Designing a nanobody against a phage repressor domain

The target is a Pseudomonas protein containing a bacteriophage CI repressor helix-turn-helix domain. The site is a helical surface bordered by loops.

Target sequence: MNSQLLTPVLARLKLLTGSETDVQLARAMKVSPQTLSSWKVRDSIPYSLCVDLASQHGCSLDWLLLGKQDDSLAVQSQNDWESDMLGRLRELSHTDRQSVQLHIEDKQRIRQLERQLQDLAKRSSAAQ

Starting nanobody: EVQLVESGGGLVQAGGSLRLSCAASGSISNIDLMGWYRQAPGKQRVVVASIDNDGDIYYSNSVKGRFTISRDNAKNTVYLQMNSLKPEDTAVYYCWLMLNYEDGYWGQGTQVTVSS

Co-folded model of the target and the binder:
């Protein structure tokens, strides 16, 4: 069975929007076909758009993202992702694990600094 | 290359029941989803029910408790048992399936008419 994380989500998105093709789906979601193609290349779920469309169409977000409806809600995709990532990390050398960890820390630091800069800019505007 | 054959539609009085069938044939590989949607004249399409390849099921709120979706894995067939039918259930019901995320197939539809 060949499955990607995005494939079932795209099928349900096409159903919700009445889209038969990727071009029609991109139009219905108000994104470019190139944006949709990049999701397919990266196997990347457009979570924010999924939340918006589930709200607009009154369907369950659990169904849209996971294909499930009831309280069988577990963060299964997150748990599966975490298990796969841990397995990959165990296969790396100690040095390579440290390199990956540093990249994660760098991204977190950049995000934190961006938030601090936004907050400082807001205070400067409010003081004037 | 995939053919969908729908059956079971018709005219029924309110409170009655119908069973829809949809058999898929042809070059069938990975079926991501099977299910039913409906569209009444001048109305937006509504997803009625779906079942995925793991057997997980979805119902819209308007049919939950009245309709039952099921599948026969050996025949690539999906069924919709419709009980306690109401006039607002009147629509063309379409079977659909999705293969390999790219290939969506819809049947030609079967008319369900519920008279009061």
């Amino acid at each position: 069975m060949n499955s990607q994380l995005l494939t079932p989500v795209l099928a349900r998105l096409k159903l919700l929007t009445g889209s038969e093709t990727d071009v029609q789906l991109a139009r219905a979601m108000k994104v470019s076909p190139q944006t949709l193609s990049s999701w397919k290349v990266r196997d990347s779920i457009p979570y924010s758009l999924c939340v918006d469309l589930a709200s607009q169409h009154g369907c369950s977000l659990d169904w849209l993202l996971l294909g499930k409806q009831d309280d069988s809600l577990a963060v299964q995709s997150q748990n599966d992702w975490e298990s796969d990532m841990l397995g990959r990390l165990r296969e790396l050398s100690h040095t390579d694990r440290q390199s990956v960890q540093l990249h994660i820390e760098d991204k977190q630091r950049i995000r934190q600094l961006e938030r601090q800069l936004q907050d400082l800019a807001k205070r400067s505007s409010a003081a004037q | 290359e995939v053919q969908l054959v729908e059956s079971g539609g018709g005219l029924v009085q309110a409170g009655g029941s119908l069973r829809l069938s949809c058999a898929a044939s042809g070059s069938i590989s990975n079926i991501d989803l099977m299910g039913w949607y409906r569209q009444a004249p001048g109305k937006q399409r509504v997803v009625v029910a779906s079942i995925d390849n793991d057997g997980d099921i979805y119902y819209s709120n308007s049919v939950k408790g009245r309709f039952t979706i099921s599948r026969d894995n050996a025949k690539n067939t999906v069924y919709l048992q419709m009980n306690s039918l109401k006039p607002e259930d009147t629509a063309v019901y379409y079977c659909w399936l999705m293969l390999n995320y790219e290939d969506g197939y819809w049947g030609q539809g079967t008319q369900v008419t519920v008279s009061s």

Every structure and binding outcome here is computed rather than measured. Numbering runs sequentially along each chain, without an antibody scheme. All mutations are in the binder, and each mutant is built on the best design so far and compared with it.

How does arginine in place of Asn30, a CDR1 residue with no steady target contact, affect the bound state? Its predicted stability is about the same. Arginine finds no partner either, so the position probably lies outside the interface. The starting design stays.

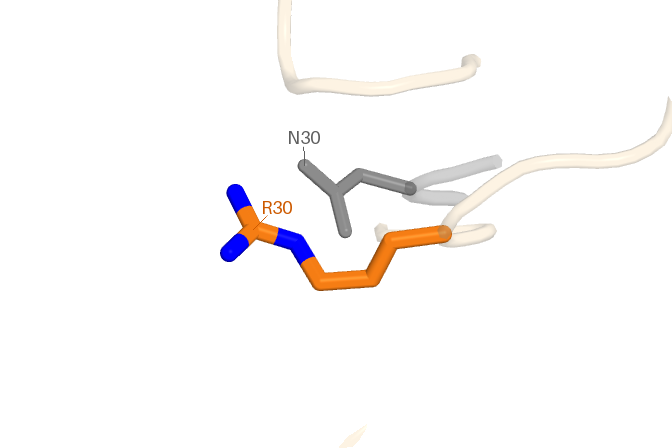
Arginine in place of Asn30, with the old binder laid onto the new pose and no target residue near enough to draw; close-ups show old side chains gray, new ones orange and target residues blue. Each close-up shows one of several predicted models, with close polar atoms joined by dashes; only those that persist from model to model count as bonds in the text.

In CDR2, the backbone of Tyr59 hydrogen-bonds to target Gln69. Does glutamate in place of Tyr59 strengthen or weaken the complex? Neither, in the prediction, and it is not kept. The pose shifts, losing that bond and the salt bridge from binder Glu102 to target Lys40, which suggests that neither is essential.

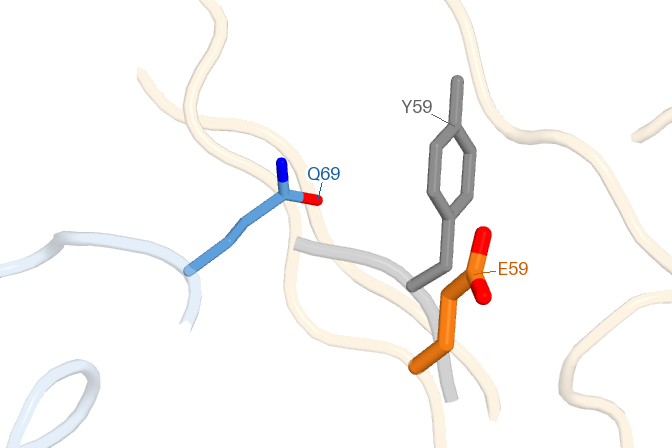
Glutamate in place of Tyr59, with target Gln69.

Ser50 hydrogen-bonds to target Trp63, Asp56 grazes target Gly67 and Lys68, and Glu102 pairs with target Lys40. True or false: with methionine in place of Ser50, alanine in place of Asp56 and tryptophan in place of Glu102, the nanobody binds less tightly? True, as modelled, and the mutant is dropped. No reliable pose emerges. Three polar groups give way to largely nonpolar ones, but the cost cannot be assigned to any one.

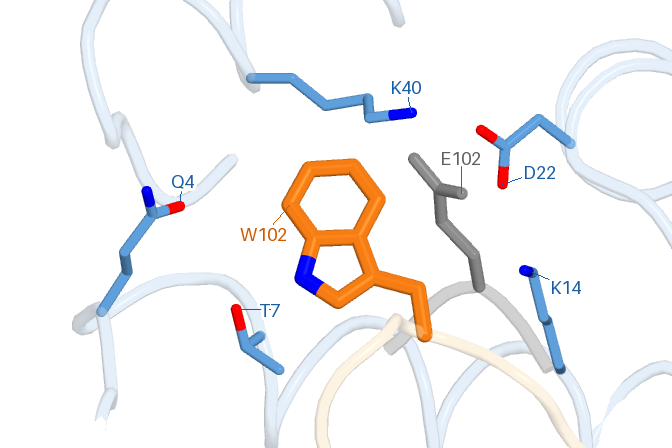
Tryptophan in place of Glu102, laid onto the earlier pose, with target Thr7, Lys14 and Lys40.

Asn53 has no steady contact, while in CDR3 Met98 rests on target Ala11 and Lys14, and Tyr101 on target Thr7. With tryptophan in place of Asn53 and leucine in place of both Met98 and Tyr101, does the nanobody hold on as well? About as well, by prediction. The pose is uncertain, so contacts cannot explain the tie, and nothing is carried forward.

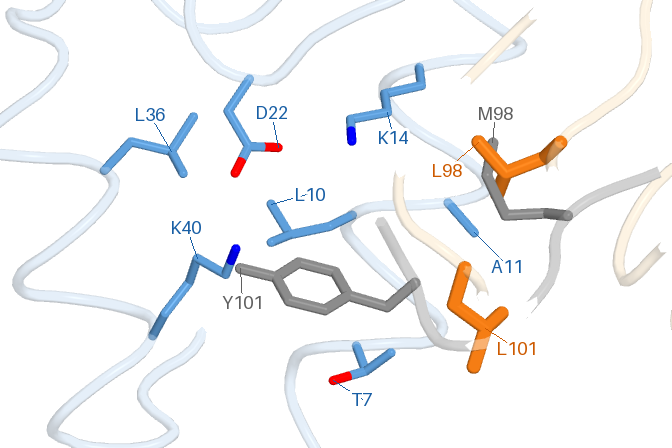
Leucine in place of Met98 and Tyr101, with target Thr7, Ala11 and Lys14.

Asp32 makes no steady contact, Leu33 lies against target Ala11 and Arg12, and Asp52 brushes target Gly67. Would a mutant with histidine in place of Asp32, methionine in place of Leu33 and tyrosine in place of Asp52 be preferred? No, the starting design is predicted to bind better and stays. The mutant has no dependable pose, leaving the cause open.

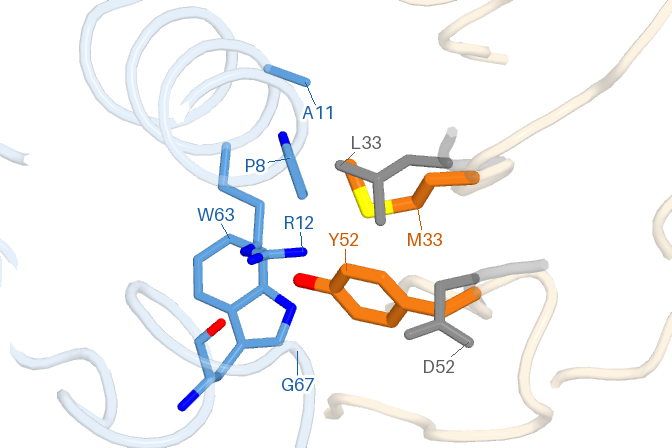
Methionine in place of Leu33 and tyrosine in place of Asp52, laid onto the earlier pose, with target Ala11, Arg12 and Gly67.

Asp56 only skims target Gly67 and Lys68, and Asp103 and Gly104 have no steady contacts. What do asparagine in place of both Asp56 and Asp103, and alanine in place of Gly104, do to the bound state? They are predicted to stabilise it, making this the best design so far.

In a shifted pose, Asn56 packs along target Gly67, Lys68 and Gln69 and hydrogen-bonds to the backbone of Gly67 and Gln69. Ala104 meets target Glu20, while Asn103 stays free. Binder Tyr37, Ser50 and Tyr58 gain packing on target Gly18, Leu15 and Leu16 respectively, though the Tyr59 bond and Glu102 salt bridge go. Unlike aspartate, asparagine can donate hydrogen bonds, which may suit this loop, but no mutation is isolated.

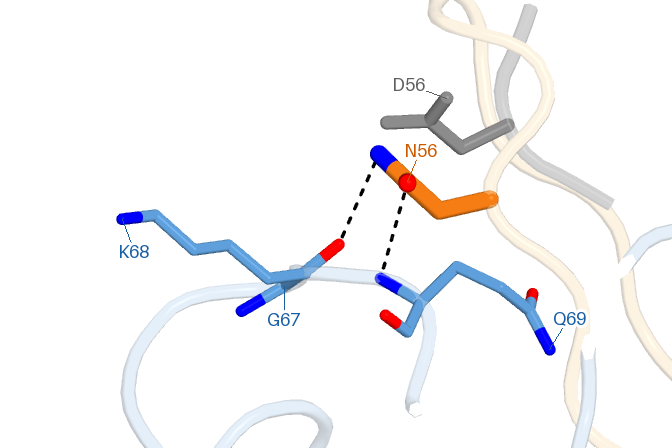
Asparagine in place of Asp56, with target Gly67, Lys68 and Gln69.

Ser50 now sits against target Leu15, while Asp52 and Tyr59 graze target Gly67 and Gln76 respectively. Do methionine in place of Ser50, histidine in place of Asp52 and threonine in place of Tyr59 strengthen or weaken the complex? They weaken it greatly in the prediction and are discarded. No pose is trustworthy. Both mutants carrying Met50 have lost ground, so space there may be tight, though other mutations accompanied it each time.

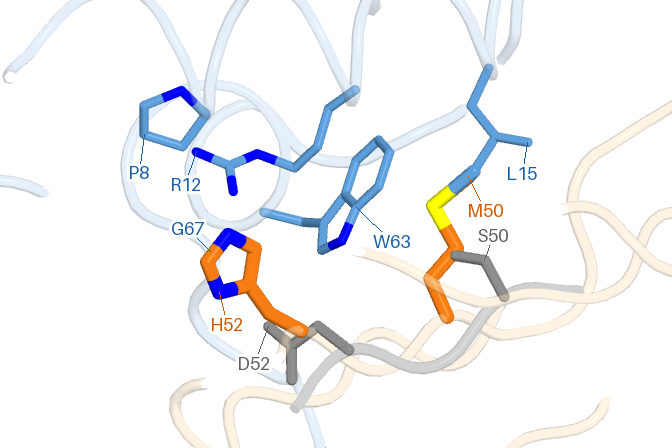
Methionine in place of Ser50 and histidine in place of Asp52, with target Arg12, Leu15, Trp63 and Gly67.

Leu33 contacts target Ala11 and Leu15. Tyr58 covers target Leu16, Cys59 and Trp63 and hydrogen-bonds to the target's His57 backbone, while Tyr59 brushes target Gln76. Is it true that isoleucine in place of Leu33, arginine in place of Tyr58 and glycine in place of Tyr59 loosen binding? Yes, predicted binding is far weaker, and they are set aside. The pose is unresolved, but trading an aromatic ring for a charge on a hydrophobic patch is a plausible cause.

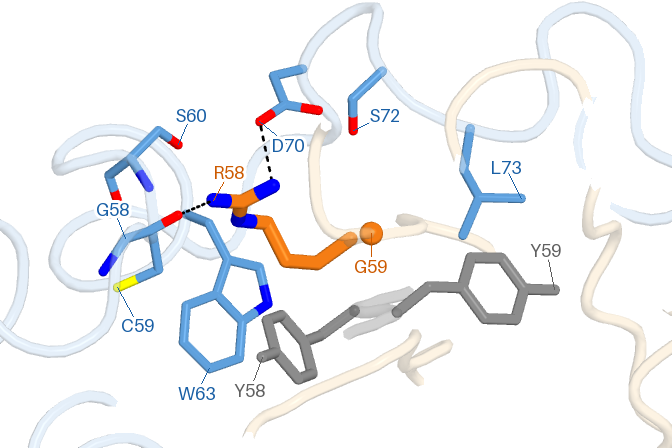
Arginine in place of Tyr58 and glycine in place of Tyr59, with target Cys59 and Trp63.

With only methionine in place of Leu33, which touches target Ala11 and Leu15, does the nanobody hold on as well? Just about, the model says, and leucine stays. Methionine keeps only the Ala11 contact. Binder Ala104 leaves target Glu20, while binder Lys64 gains a hydrogen bond to the target's Gly58 backbone, so losses and gains may cancel.

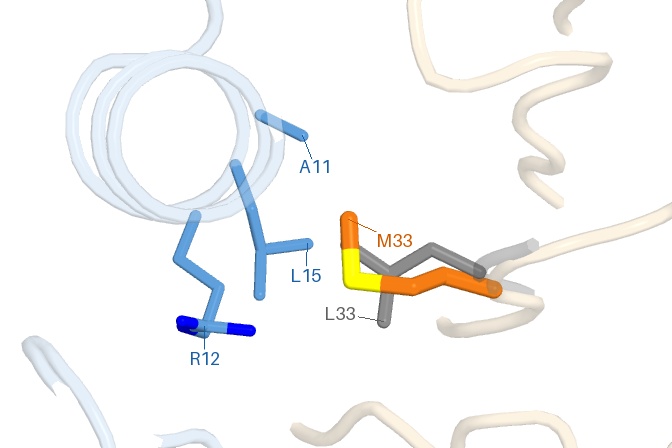
Methionine in place of Leu33, with target Ala11, Arg12 and Leu15.

Asn56 bonds to the target's Gly67 to Gln69 loop, Met98 touches target Ala11 and Lys14, and Tyr101 covers target Thr7, Pro8 and Ala11. Would tryptophan in place of Asn56, glutamate in place of Met98 and methionine in place of Tyr101 be preferred? No, the best design so far is predicted to bind much better and remains. The mutant has no clear pose. Removing the amide or putting a charge against Ala11 could each be costly.

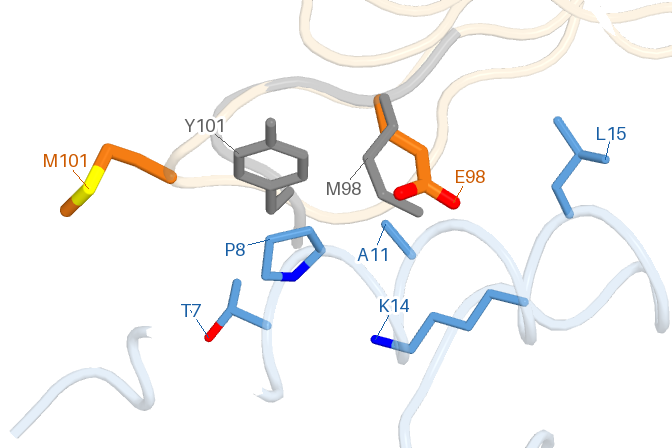
Glutamate in place of Met98 and methionine in place of Tyr101, laid onto the earlier pose, with target Thr7, Pro8, Ala11 and Lys14.

Leu33 still touches target Ala11 and Leu15, Tyr58 the patch around target Trp63, and Tyr59, faintly, target Gln76. How does the bound state respond to tyrosine in place of Leu33, glycine in place of Tyr58 and phenylalanine in place of Tyr59? It is strongly destabilised in the prediction, and none is kept. Without a reliable pose, one can only suspect that Gly58 leaves the patch bare or Tyr33 crowds the helix.

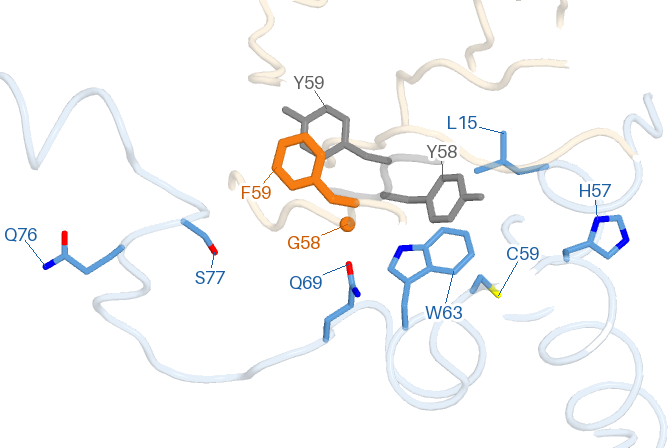
Glycine in place of Tyr58 and phenylalanine in place of Tyr59, with target Cys59, Trp63 and Gln76.

Met98 lies against target Ala11 and Lys14. Does leucine in place of Met98, alone, strengthen or weaken the complex? It is predicted to strengthen it, giving a new best design so far.

Leu98 touches only target Ala11, but binder Trp96 now packs against target Lys14, and the backbone of binder Glu102 hydrogen-bonds to that lysine. Binder Leu33 regains target Arg12. Meanwhile binder Val47 and Tyr58 lose target Leu16, and Asn56 loses its packing on target Gly67. The shorter, branched leucine may let its neighbours settle against the helix, a benefit that other mutations could have masked in the earlier Leu98 mutant.

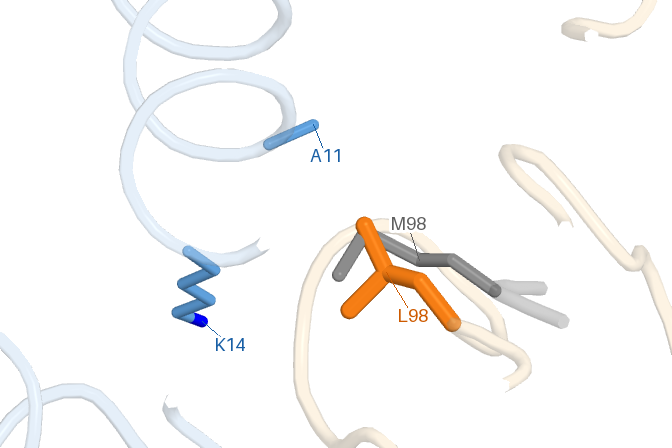
Leucine in place of Met98, with target Ala11 and Lys14.

Met34 and Gly55 have no steady contacts, and Ile57 grazes target Gln69. True or false: valine in place of Met34, asparagine in place of Gly55 and tyrosine in place of Ile57 make binding less tight? False; predicted binding is tighter, and all three are carried forward. Val34 just reaches target Leu15, Tyr57 brushes target Trp63 and Gln69, and Asn55 has no steady partner. Such light contacts do not explain the gain.

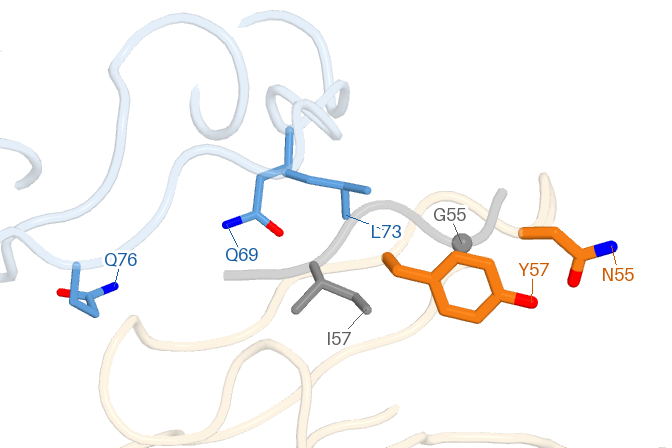
Asparagine in place of Gly55 and tyrosine in place of Ile57, with target Gln69, Leu73 and Gln76.

Asp52 now has no steady contact, Tyr101 rests on target Thr7 and Ala11, and the Glu102 backbone bonds to target Lys14. With glutamate in place of Asp52 and glycine in place of both Tyr101 and Glu102, does the nanobody hold on as well? No, it is predicted to hold less well and is dropped. Glu52 gains a salt bridge to target Arg12, and Gly102 keeps the backbone bond. However, Gly101 loses its contacts, and binder Asn56 loses a hydrogen bond to target Lys68. Lost packing and a floppier loop may outweigh the new charge pair.

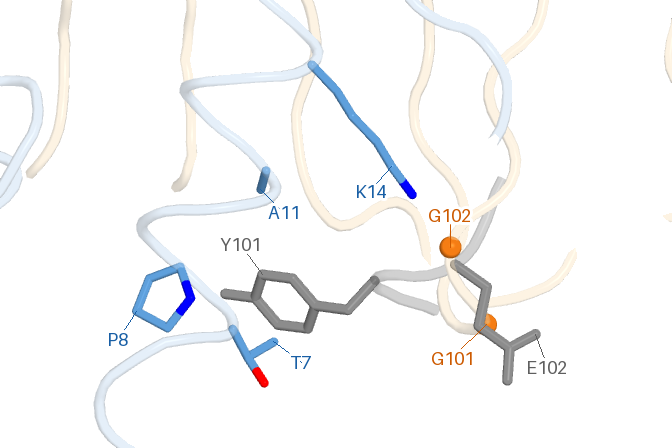
Glycine in place of Tyr101 and Glu102, with target Thr7, Ala11 and Lys14.

Gly35 skims target Leu15, Tyr58 lies on target Cys59 and Trp63, and Ala104 packs against target Glu20, their backbones hydrogen-bonded. Would proline in place of Gly35 and lysine in place of both Tyr58 and Ala104 be preferred? No, predicted binding is far poorer, and the mutant is discarded. Its pose is uncertain. Tyr58 has again lost its ring, though proline could also distort the strand.

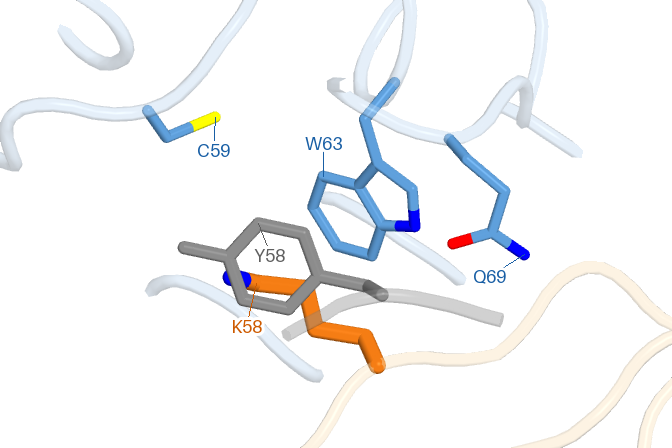
Lysine in place of Tyr58, with target Cys59, Trp63 and Gln69.

The best design overall carries Val34, Asn55, Asn56, Tyr57, Leu98, Asn103 and Ala104. It has a confidently modelled interface and is predicted to bind far better than the start.

Final sequence: EVQLVESGGGLVQAGGSLRLSCAASGSISNIDLVGWYRQAPGKQRVVVASIDNDNNYYYSNSVKGRFTISRDNAKNTVYLQMNSLKPEDTAVYYCWLLLNYENAYWGQGTQVTVSS

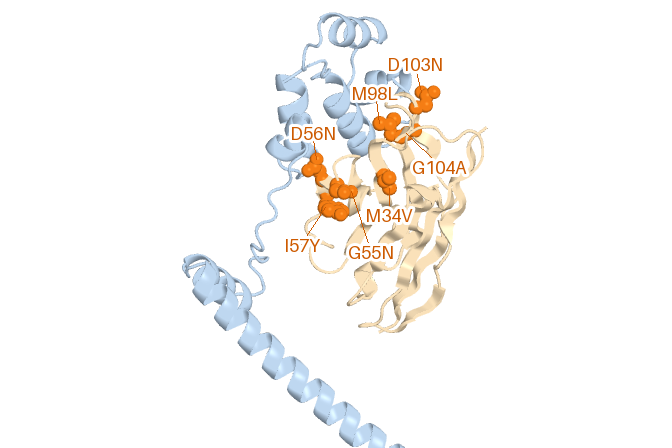
The final complex, target pale blue and binder pale orange, with side chains that differ from the start as orange spheres.

The predictions favor largely nonpolar cover for the target's Ala11 and Leu15. Binder Leu33, Tyr37, Val47, Ser50 and Trp96 surround Leu15, while Leu33, Leu98 and Tyr101 meet Ala11. Leucine at binder position 98 is the only improvement traced to one mutation, and methionine is tolerated at 33.

Around this core, they favor aromatic Tyr58 on target Cys59 and Trp63, a neutral amide at binder position 56 beside target Gly67 and Lys68, and small Ala104, with Trp106, against target Glu20. Binder positions 30 and 59 appear more forgiving.

The changes to avoid are replacing Tyr58 with a charged residue or glycine, enlarging Ser50 to methionine, and stripping the side chain from Tyr101, although each was seen only alongside other mutations. Packing and hydrogen bonds appear to matter more here than salt bridges.